# Refining a nanobody against a CBS-domain protein

The target is a putative signal-transduction protein with CBS domains from Chloroflexota, and the sequence used here may be one domain of it. The nanobody's site is made mostly of strands and loops, with a mix of nonpolar and charged side chains.

Target sequence: MTAQLTVGDTMNAEVISCRTETSLREAITLLQGNRIQALVVVDGPGSLAGVFSQTDALGAWSRGLDYERSMDSPVGEFMTRDVITCMPHVDLSRAANLLTSNRIHRLVVVEERNDGRVWPIGVLSQTDIVRKLGEEGH

Starting nanobody: QLQLVESGGGLVQAGGSMRLSCAASRNLFAVEMGWHRQAPGKQRELVAKIIFYETDYADSVKGRFTISRDNTKNTVYLQMNSLKVEDTAVYYCAARHPLKKESYWGQGTQVTVSS

The two are predicted to dock like this:
């Protein structure tokens, strides 16, 4: 019987992040420089505030008749606030269902604290899941 | 593998300042990073730690030392001001992910404070 794989066993523990005050220009540079499709956006202490994706960047660009002003605007104005998250102890199969049912390619893995905030401790993508399954011989 | 490389140690006179750097081979924003020190004949002690943008300090260094990070360079810094002879020690950078028991340690850098 195969041991159950968890989100924590599979996730990428590298969290590439920026603050809500980070400019769109800088956020887009971070996406390209790290060759990633989404940034985790955090508040001042570093708890989860949102996600800024390539889709969000295109949305901001397409709305900007005043492009140069838009690029200086904070990423918090354009980020996705309703972030799909999960805890590290969750079964990997449940996480896969979250990705497919919500039609998203990645989710933010979080730790909750007593302050009602969630803290981004990892990122789990479809690619991470497929790679882990290949390693485990499923 | 995660690698941690300390730099910036050396000899400094009491009252002086020094900055230590810890360069990591990967992004450690969500990883607890810390500086520890060990003086001759004493146990290793925590000096400062940072996870996300939250910091904590040993009482003996509060107000004098500041831990900070530059996530674009995967580097954590320890700014040491108003140095005292008692701060003389080997300083170690350490990393620990919140979900794992294992800690990763650098090789250490000597800080010597002379009067």
């Amino acid at each position: 019987m195969t041991a159950q794989l968890t989100v924590g066993d599979t996730m990428n523990a590298e969290v590439i992040s920026c603050r809500t005050e980070t400019s769109l220009r800088e956020a887009i540079t971070l996406l390209q420089g790290n060759r990633i499709q989404a940034l985790v956006v955090v508040d001042g202490p570093g708890s989860l505030a949102g996600v800024f994706s390539q889709t969000d960047a295109l949305g901001a660009w397409s709305r900007g008749l005043d492009y140069e002003r838009s690029m200086d605007s904070p990423v918090g104005e354009f980020m996705t606030r309703d972030v799909i998250t999960c805890m590290p102890h969750v079964d990997l199969s449940r996480a896969a269902n979250l990705l497919t049912s919500n039609r998203i390619h990645r989710l933010v893995v979080v730790e909750e604290r007593n302050d009602g905030r969630v803290w981004p401790i990892g990122v789990l993508s479809q690619t991470d899941i497929v790679r882990k399954l290949g390693e485990e011989g499923h | 593998q995660l690698q941690l490389v300390e730099s910036g140690g050396g000899l400094v006179q009491a009252g002086g300042s020094m900055r230590l750097s810890c360069a990591a081979s990967r992004n450690l924003f969500a990883v607890e990073m810390g500086w520890h020190r060990q003086a001759p004949g004493k146990q290793r002690e925590l000096v400062a730690k940072i996870i996300f943008y939250e910091t904590d300090y040993a009482d003996s260094v509060k107000g004098r030392f500041t831990i900070s990070r530059d996530n674009t360079k995967n580097t954590v810094y320890l700014q040491m001001n108003s140095l005292k002879v008692e701060d003389t020690a080997v300083y170690y950078c350490a990393a620990r992910h919140p979900l794992k028991k294992e800690s990763y340690w650098g090789q250490g850098t000597q800080v010597t404070v002379s009067s």

Every structure and outcome here is a computational prediction, and no binding has been measured. Numbering runs sequentially along each chain rather than following an antibody scheme. Each round starts from the best design so far. Substituted residues always belong to the nanobody, and the partners they contact belong to the target.

1. Phe29 to Gln, Phe52 to Ile and Leu99 to Lys alter CDR1, CDR2 and CDR3, respectively. Phe29 rests on the target's Val15, Ser17 and Val42; Phe52 on Gly46, Arg113, Trp119 and Pro120; and Leu99 on Pro88 and Ile121. The calculation strongly disfavors the combination, and the starting design stays. The variant cannot be placed reliably on the target. Removing nonpolar surface from all three loops is a plausible cause, but no single substitution can be blamed.

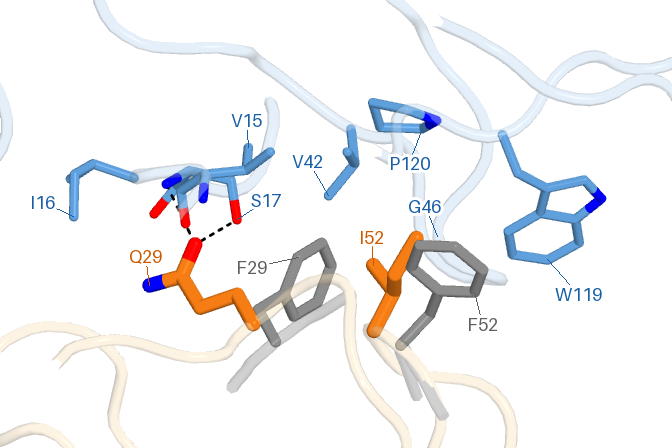
Phe52 to Ile and Phe29 to Gln, with old side chains in gray, new ones in orange, and target residues including Val15, Val42 and Trp119 in blue. These views use one predicted model apiece and draw its polar contacts as dashes; the discussion ignores those that don't recur across predictions.

2. Met33 to Val changes a CDR1 residue that has no lasting contact with the target. The predicted effect is positive, and Val33 is carried forward. Valine also stays off the target, although the nanobody's Phe29 now reaches Gly46. The shorter, branched side chain may help position the loop from within.

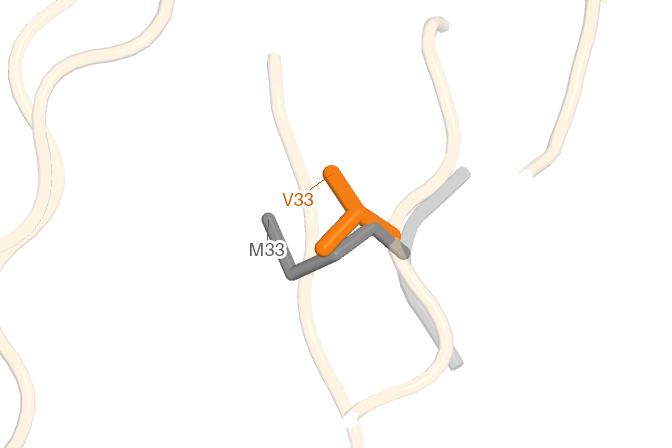
Met33 to Val, with no target residue near enough to draw.

3. Val31 to Tyr in CDR1 accompanies Leu99 to Tyr. Val31 has no regular partner, while Leu99 lies against the target's Met11, Pro88 and Ile121. The pair is favored by the calculation, and both are kept. Tyr31 meets Ala13, Tyr99 covers Gly8, Met11 and Pro88, and the nanobody's Pro98 settles against Ile121. The larger rings probably cover more of the target, though their contributions cannot be separated.

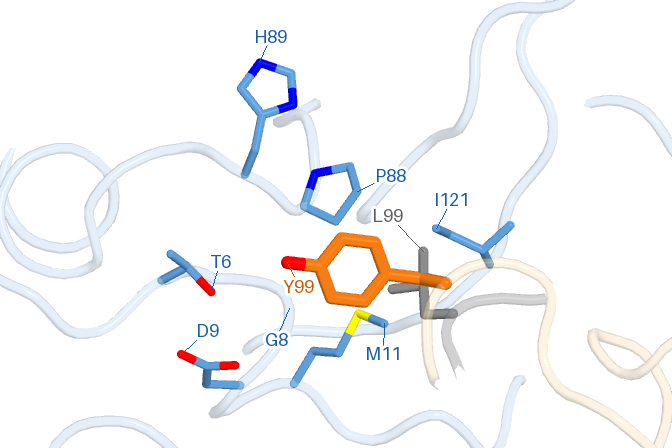
Leu99 to Tyr beside the target's Gly8, Met11, Pro88 and Ile121.

4. Lys101 to Pro changes a CDR3 residue with no consistent target contact. The predicted effect is neutral, so lysine stays. Proline finds no partner either, which suggests that this position needs neither a charge nor a flexible backbone.

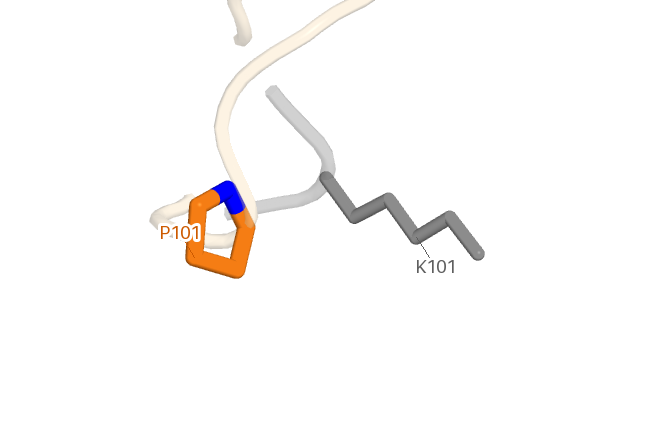
Lys101 to Pro, with no target residue within drawing range.

5. This round combines Phe29 to Asn, Glu54 to Leu and Tyr99 to Val. Phe29 covers the target patch around Val15, and Tyr99 the one around Met11. Glu54, in CDR2, forms a salt bridge with Arg113 and leans on Trp119. The predicted effect is strongly negative, and the set is dropped. Asn29 has only a hydrogen bond to Ser17, Leu54 touches Pro45 and Trp119 without the salt bridge, and Val99 trades Gly8 for Ile121. Lost ring packing and lost charge pairing could both contribute.

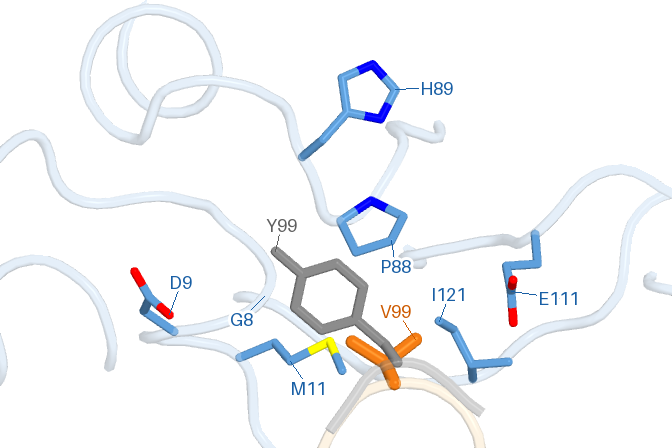
Tyr99 to Val near the target's Gly8, Met11, Pro88 and Ile121.

6. Ile51 to Leu and Tyr53 to Asn in CDR2 join His97 to Ile in CDR3. Ile51 grazes the target's Arg113. Tyr53 lies against Arg19 and Pro45, sharing a backbone hydrogen bond with the latter, and His97 touches Ile121 and hydrogen-bonds to its backbone. The variant is strongly disfavored and is discarded. No dependable binding arrangement emerges, perhaps because the tyrosine ring or the histidine's hydrogen bond helps anchor the nanobody.

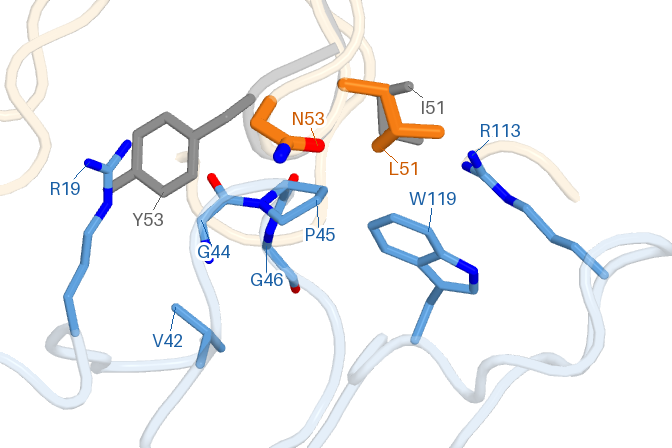
Tyr53 to Asn and Ile51 to Leu, overlaid on the earlier design's pose near the target's Arg19, Pro45 and Arg113.

7. Ile51 to Tyr enlarges the side chain that brushes the target's Arg113. The calculation shows no clear preference, and Ile51 remains. Tyr51 and the nanobody's Tyr99 both touch and hydrogen-bond to Glu111, and Tyr99 also reaches Ile121. Meanwhile Phe52 loses Gly46, Pro98 loses Ile121 and Tyr99 loses Gly8. The gains and losses may simply cancel.

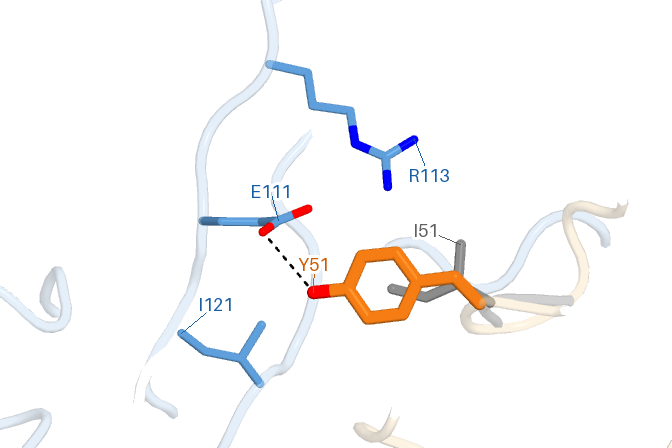
Ile51 to Tyr with the target's Glu111, Arg113 and Ile121.

8. Glu54 to Tyr, His97 to Gln and Lys100 to Trp come together. Glu54 pairs with the target's Arg113, while His97 and Lys100 in CDR3 hydrogen-bond to the backbones of Ile121 and Gly8, respectively. The calculation strongly disfavors the set, and none is kept. Gln97 and Trp100 preserve those hydrogen bonds and touch Ala13, with Trp100 also reaching Met11. Tyr54 rests on Pro45 and Trp119, but the salt bridge is gone, as are Tyr53's backbone bond to Pro45 and Pro98's contact with Ile121. Disturbed CDR2 anchoring is one plausible explanation.

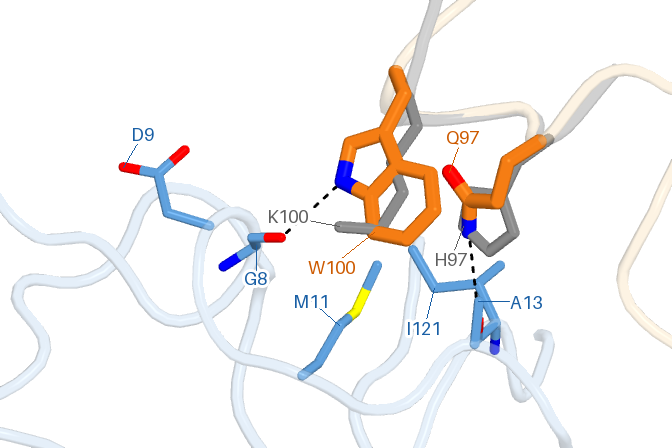
His97 to Gln and Lys100 to Trp near the target's Gly8, Met11, Ala13 and Ile121.

9. Glu54 to Phe replaces the partner of the target's Arg113, and Pro98 to Arg replaces a CDR3 residue resting on Ile121. The predicted effect is negative, leaving the best design so far unchanged. Phe54 touches Pro45 and Trp119 but cannot form a salt bridge. Arg98 keeps Ile121 and pairs with Glu111, although it lies near the positive Arg113. The nanobody's Tyr31 loses Ala13, and Phe52 loses Gly46 and Pro120. Adding a positive charge near Arg113 while removing its acidic partner may be costly.

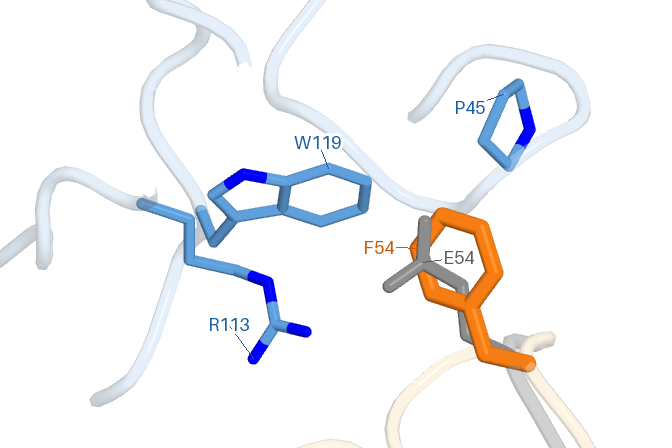
Glu54 to Phe beside the target's Pro45, Arg113 and Trp119.

10. The substitutions are Arg26 to Lys, Phe29 to Ile and Glu54 to Asp. Arg26, in CDR1, forms a salt bridge with the target's Glu14, Phe29 spans Val15, Ser17, Val42 and Gly46, and Glu54 pairs with Arg113. The prediction is essentially unchanged, and the set is not adopted. Lys26 only skims Glu14 and Ile29 retains just Val15, but Asp54 keeps the salt bridge and adds a backbone hydrogen bond with Pro45. The nanobody's Phe52 gains Val42, and its Asn71 bonds to the backbone of Ser17. Preserving each side chain's chemical character probably makes the set tolerable.

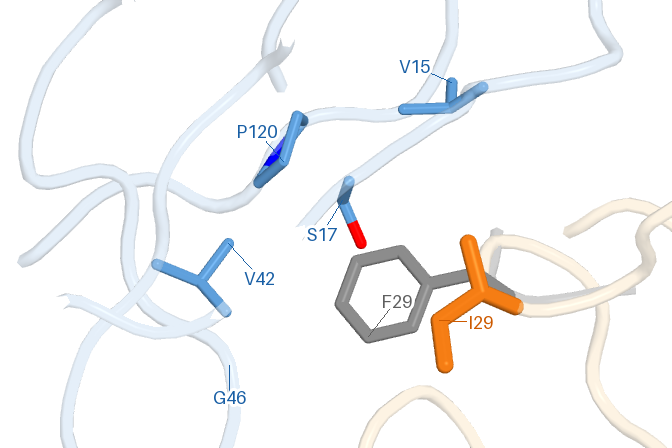
Phe29 to Ile near the target's Val15, Ser17 and Val42.

11. Arg26 to Lys is now made alone, at the salt bridge with the target's Glu14. It is neither favored nor disfavored, and arginine stays. Lysine still lies against Glu14 but loses the salt bridge, suggesting that this particular charge pair contributes little.

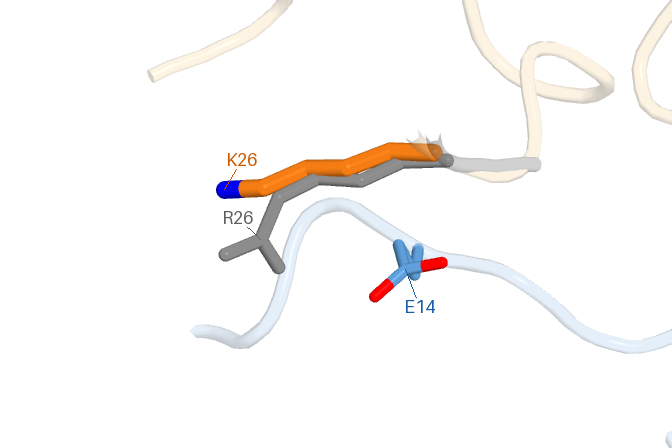
Arg26 to Lys next to the target's Glu14.

12. Tyr31 to Arg, Phe52 to Arg and Tyr99 to Leu replace three rings. Tyr31 touches the target's Ala13; Phe52 touches Gly46, Trp119 and Pro120; and Tyr99 touches Gly8, Met11 and Pro88. The calculation disfavors the variant, which is set aside. Arg31 hardly reaches Ala13, and Leu99 contacts Pro88 and Ile121. Arg52 pairs with Glu111 and bonds to the backbone of Pro120, but sits near Arg113. The nanobody's Asn27 also loses its backbone hydrogen bond to Glu14. Charge repulsion and reduced packing may outweigh the new polar contacts.

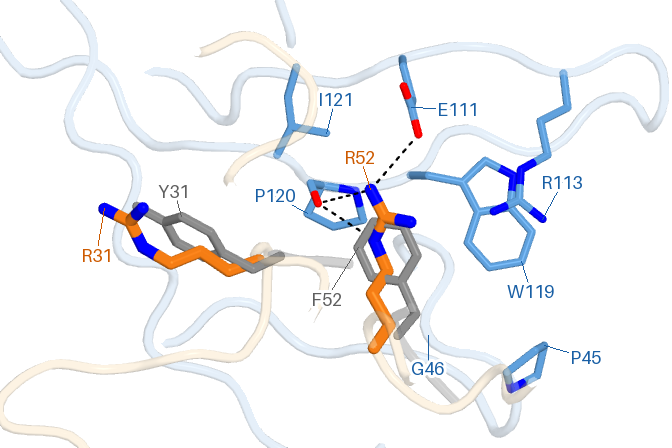
Phe52 to Arg and Tyr31 to Arg with the target's Glu111, Arg113, Trp119 and Pro120.

13. Arg26 to Lys, Leu28 to Ile and Pro98 to Arg are combined. Arg26 pairs with the target's Glu14, Leu28 in CDR1 has no persistent partner, and Pro98 touches Ile121. The predicted effect is positive, and all three are carried forward. Lys26 rests on Glu14, Ile28 stays off the target, and Arg98 lies along Trp119 and Ile121 while forming a salt bridge with Glu111. The nanobody's Ile51 gains Trp119, while Ala30, Tyr31 and Phe52 give up some packing. Arg98 is the likeliest contributor, although it is not isolated. Unlike in round 9, Glu54 is still present to balance the target's Arg113, which may explain the difference.

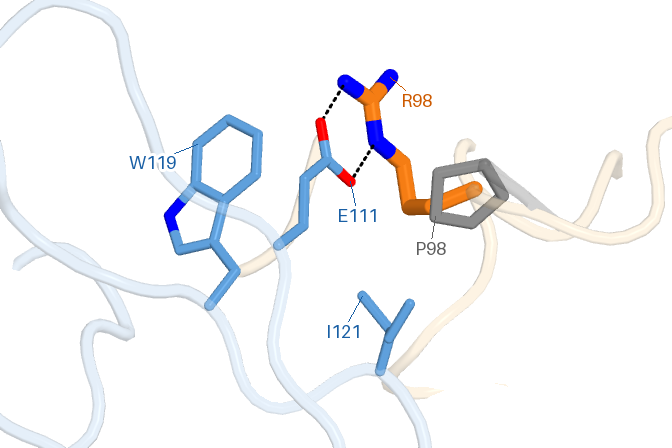
Pro98 to Arg beside the target's Glu111, Trp119 and Ile121.

14. Next come Phe29 to Asp, Tyr99 to Trp and Lys100 to Ser. Phe29 sits on the target's Val15, Ser17 and Val42, Tyr99 covers Gly8, Met11 and Pro88, and Lys100 now only brushes Gly8, Met11 and Ala13. The set is disfavored by the calculation and dropped. Asp29 hydrogen-bonds to Ser17 but leaves Val42, Trp99 adds His89, and Ser100 has no stable contact. Asn27's backbone bond to Glu14 disappears, along with some packing by the nanobody's Tyr53 and Arg98. A charge against the largely nonpolar Val15 patch is a possible cause.

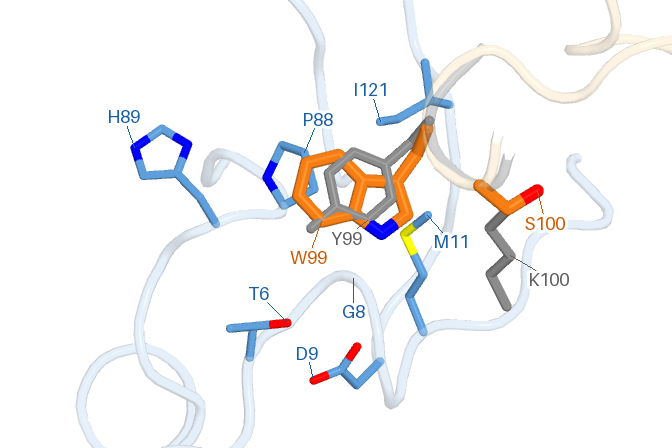
Tyr99 to Trp and Lys100 to Ser near the target's Gly8, Met11, Pro88 and His89.

15. Lys101 to Pro returns in the updated design, where lysine still has no regular partner. The predicted effect is negligible, and Lys101 is retained. Proline stays clear of the target, and contacts shift elsewhere: the nanobody's Ala30, Tyr31 and Glu54 gain packing while Ile51 and Arg98 lose some, apparently in balance.

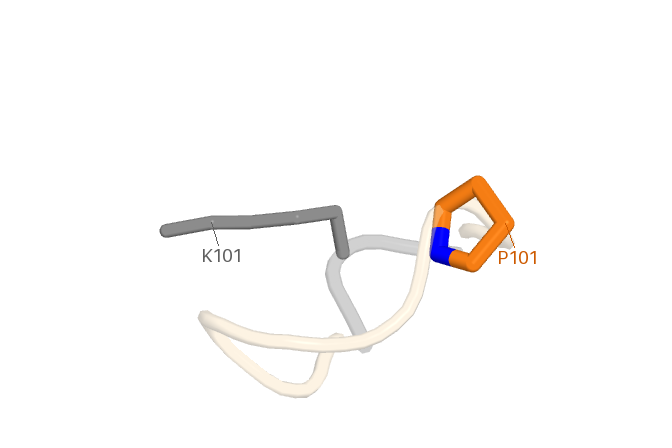
Lys101 to Pro, with the old nanobody overlaid on the new pose and no target residue close enough to show.

16. Phe29 to His and Tyr31 to His both fall in CDR1. Phe29 covers the target's Val15, Ser17 and Val42, while Tyr31 just reaches Ala13. The predicted effect is strongly negative, and neither is kept. His29 touches Val15, Ile16 and Ser17 and hydrogen-bonds to Ser17, but loses Val42. His31 has no lasting contact, and the nanobody's Ala30 and Tyr53 lose packing against Ile121 and Pro45, respectively. As in rounds 5 and 14, bonding to Ser17 seems a poor exchange for nonpolar packing, although His31 may share the blame.

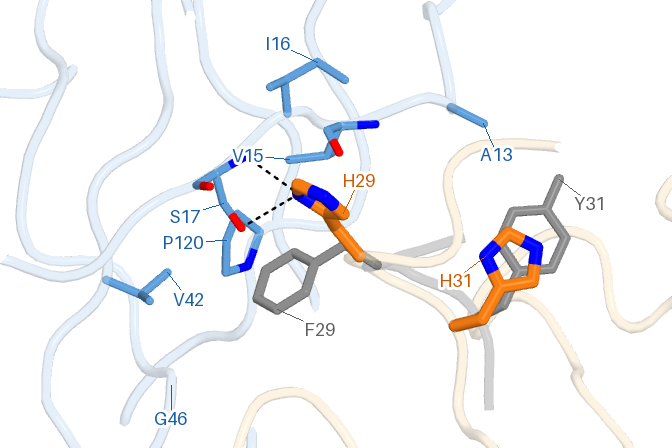
Phe29 to His and Tyr31 to His near the target's Ala13, Val15, Ser17 and Val42.

17. Phe52 to Met and Tyr53 to His change neighboring CDR2 residues. Phe52 lies on the target's Trp119, Pro120 and Ile121, and Tyr53 on Arg19 and Pro45. The calculation strongly disfavors the pair, and the best design so far stands. Met52 keeps only Trp119, while His53 keeps Pro45 but loses Arg19 and the backbone hydrogen bond. The nanobody's Arg98 also slips off Trp119 and Ile121. Gains elsewhere, including a hydrogen bond from Tyr99 to Glu111, apparently cannot make up for the poorer fit.

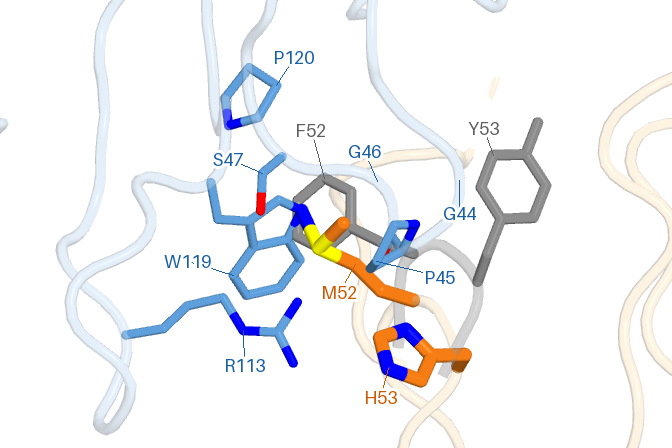
Phe52 to Met and Tyr53 to His near the target's Pro45, Gly46, Trp119 and Pro120.

The best design overall comes from round 13, and the calculation strongly favors it over the start, with a confidently predicted interface. It carries Arg26 to Lys, Leu28 to Ile, Val31 to Tyr, Met33 to Val, Pro98 to Arg and Leu99 to Tyr.

Final nanobody: QLQLVESGGGLVQAGGSMRLSCAASKNIFAYEVGWHRQAPGKQRELVAKIIFYETDYADSVKGRFTISRDNTKNTVYLQMNSLKVEDTAVYYCAARHRYKKESYWGQGTQVTVSS

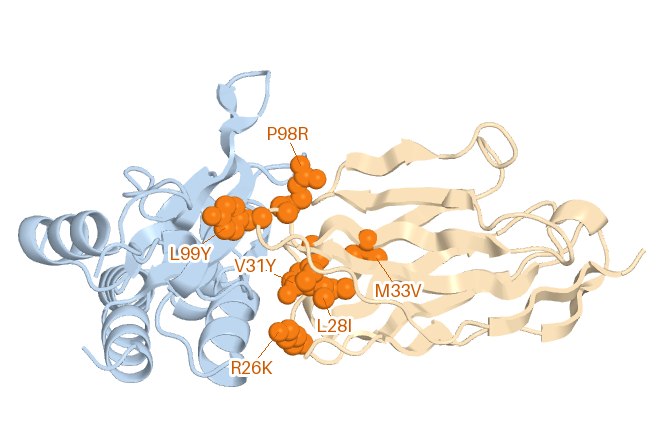
The whole final complex, with the target in pale blue, the nanobody in pale orange and side chains that differ from the start as orange spheres.

Against this target, the predictions favor an interface shared among all three loops. In CDR1, they favor a nonpolar residue at position 29 on the target's Val15 patch, with Phe retained and Ile tolerated, and Val at position 33. In CDR2, they favor Phe52 on Trp119 and Pro120, Tyr53 on Arg19 and Pro45, and an acidic residue at position 54 facing Arg113. In CDR3, they favor His97 bonded to the backbone of Ile121, Arg98 paired with Glu111 when Glu54 is present, and Tyr99 over Gly8, Met11 and Pro88. Nanobody positions 26, 51 and 101 tolerate the single substitutions tried.

The predictions disfavor designs that make position 29 polar, remove the acid at position 54, or replace Phe52, Tyr53 or His97, even where new hydrogen bonds appear. Because those substitutions all come in groups, the case against each one is an inference from a recurring pattern.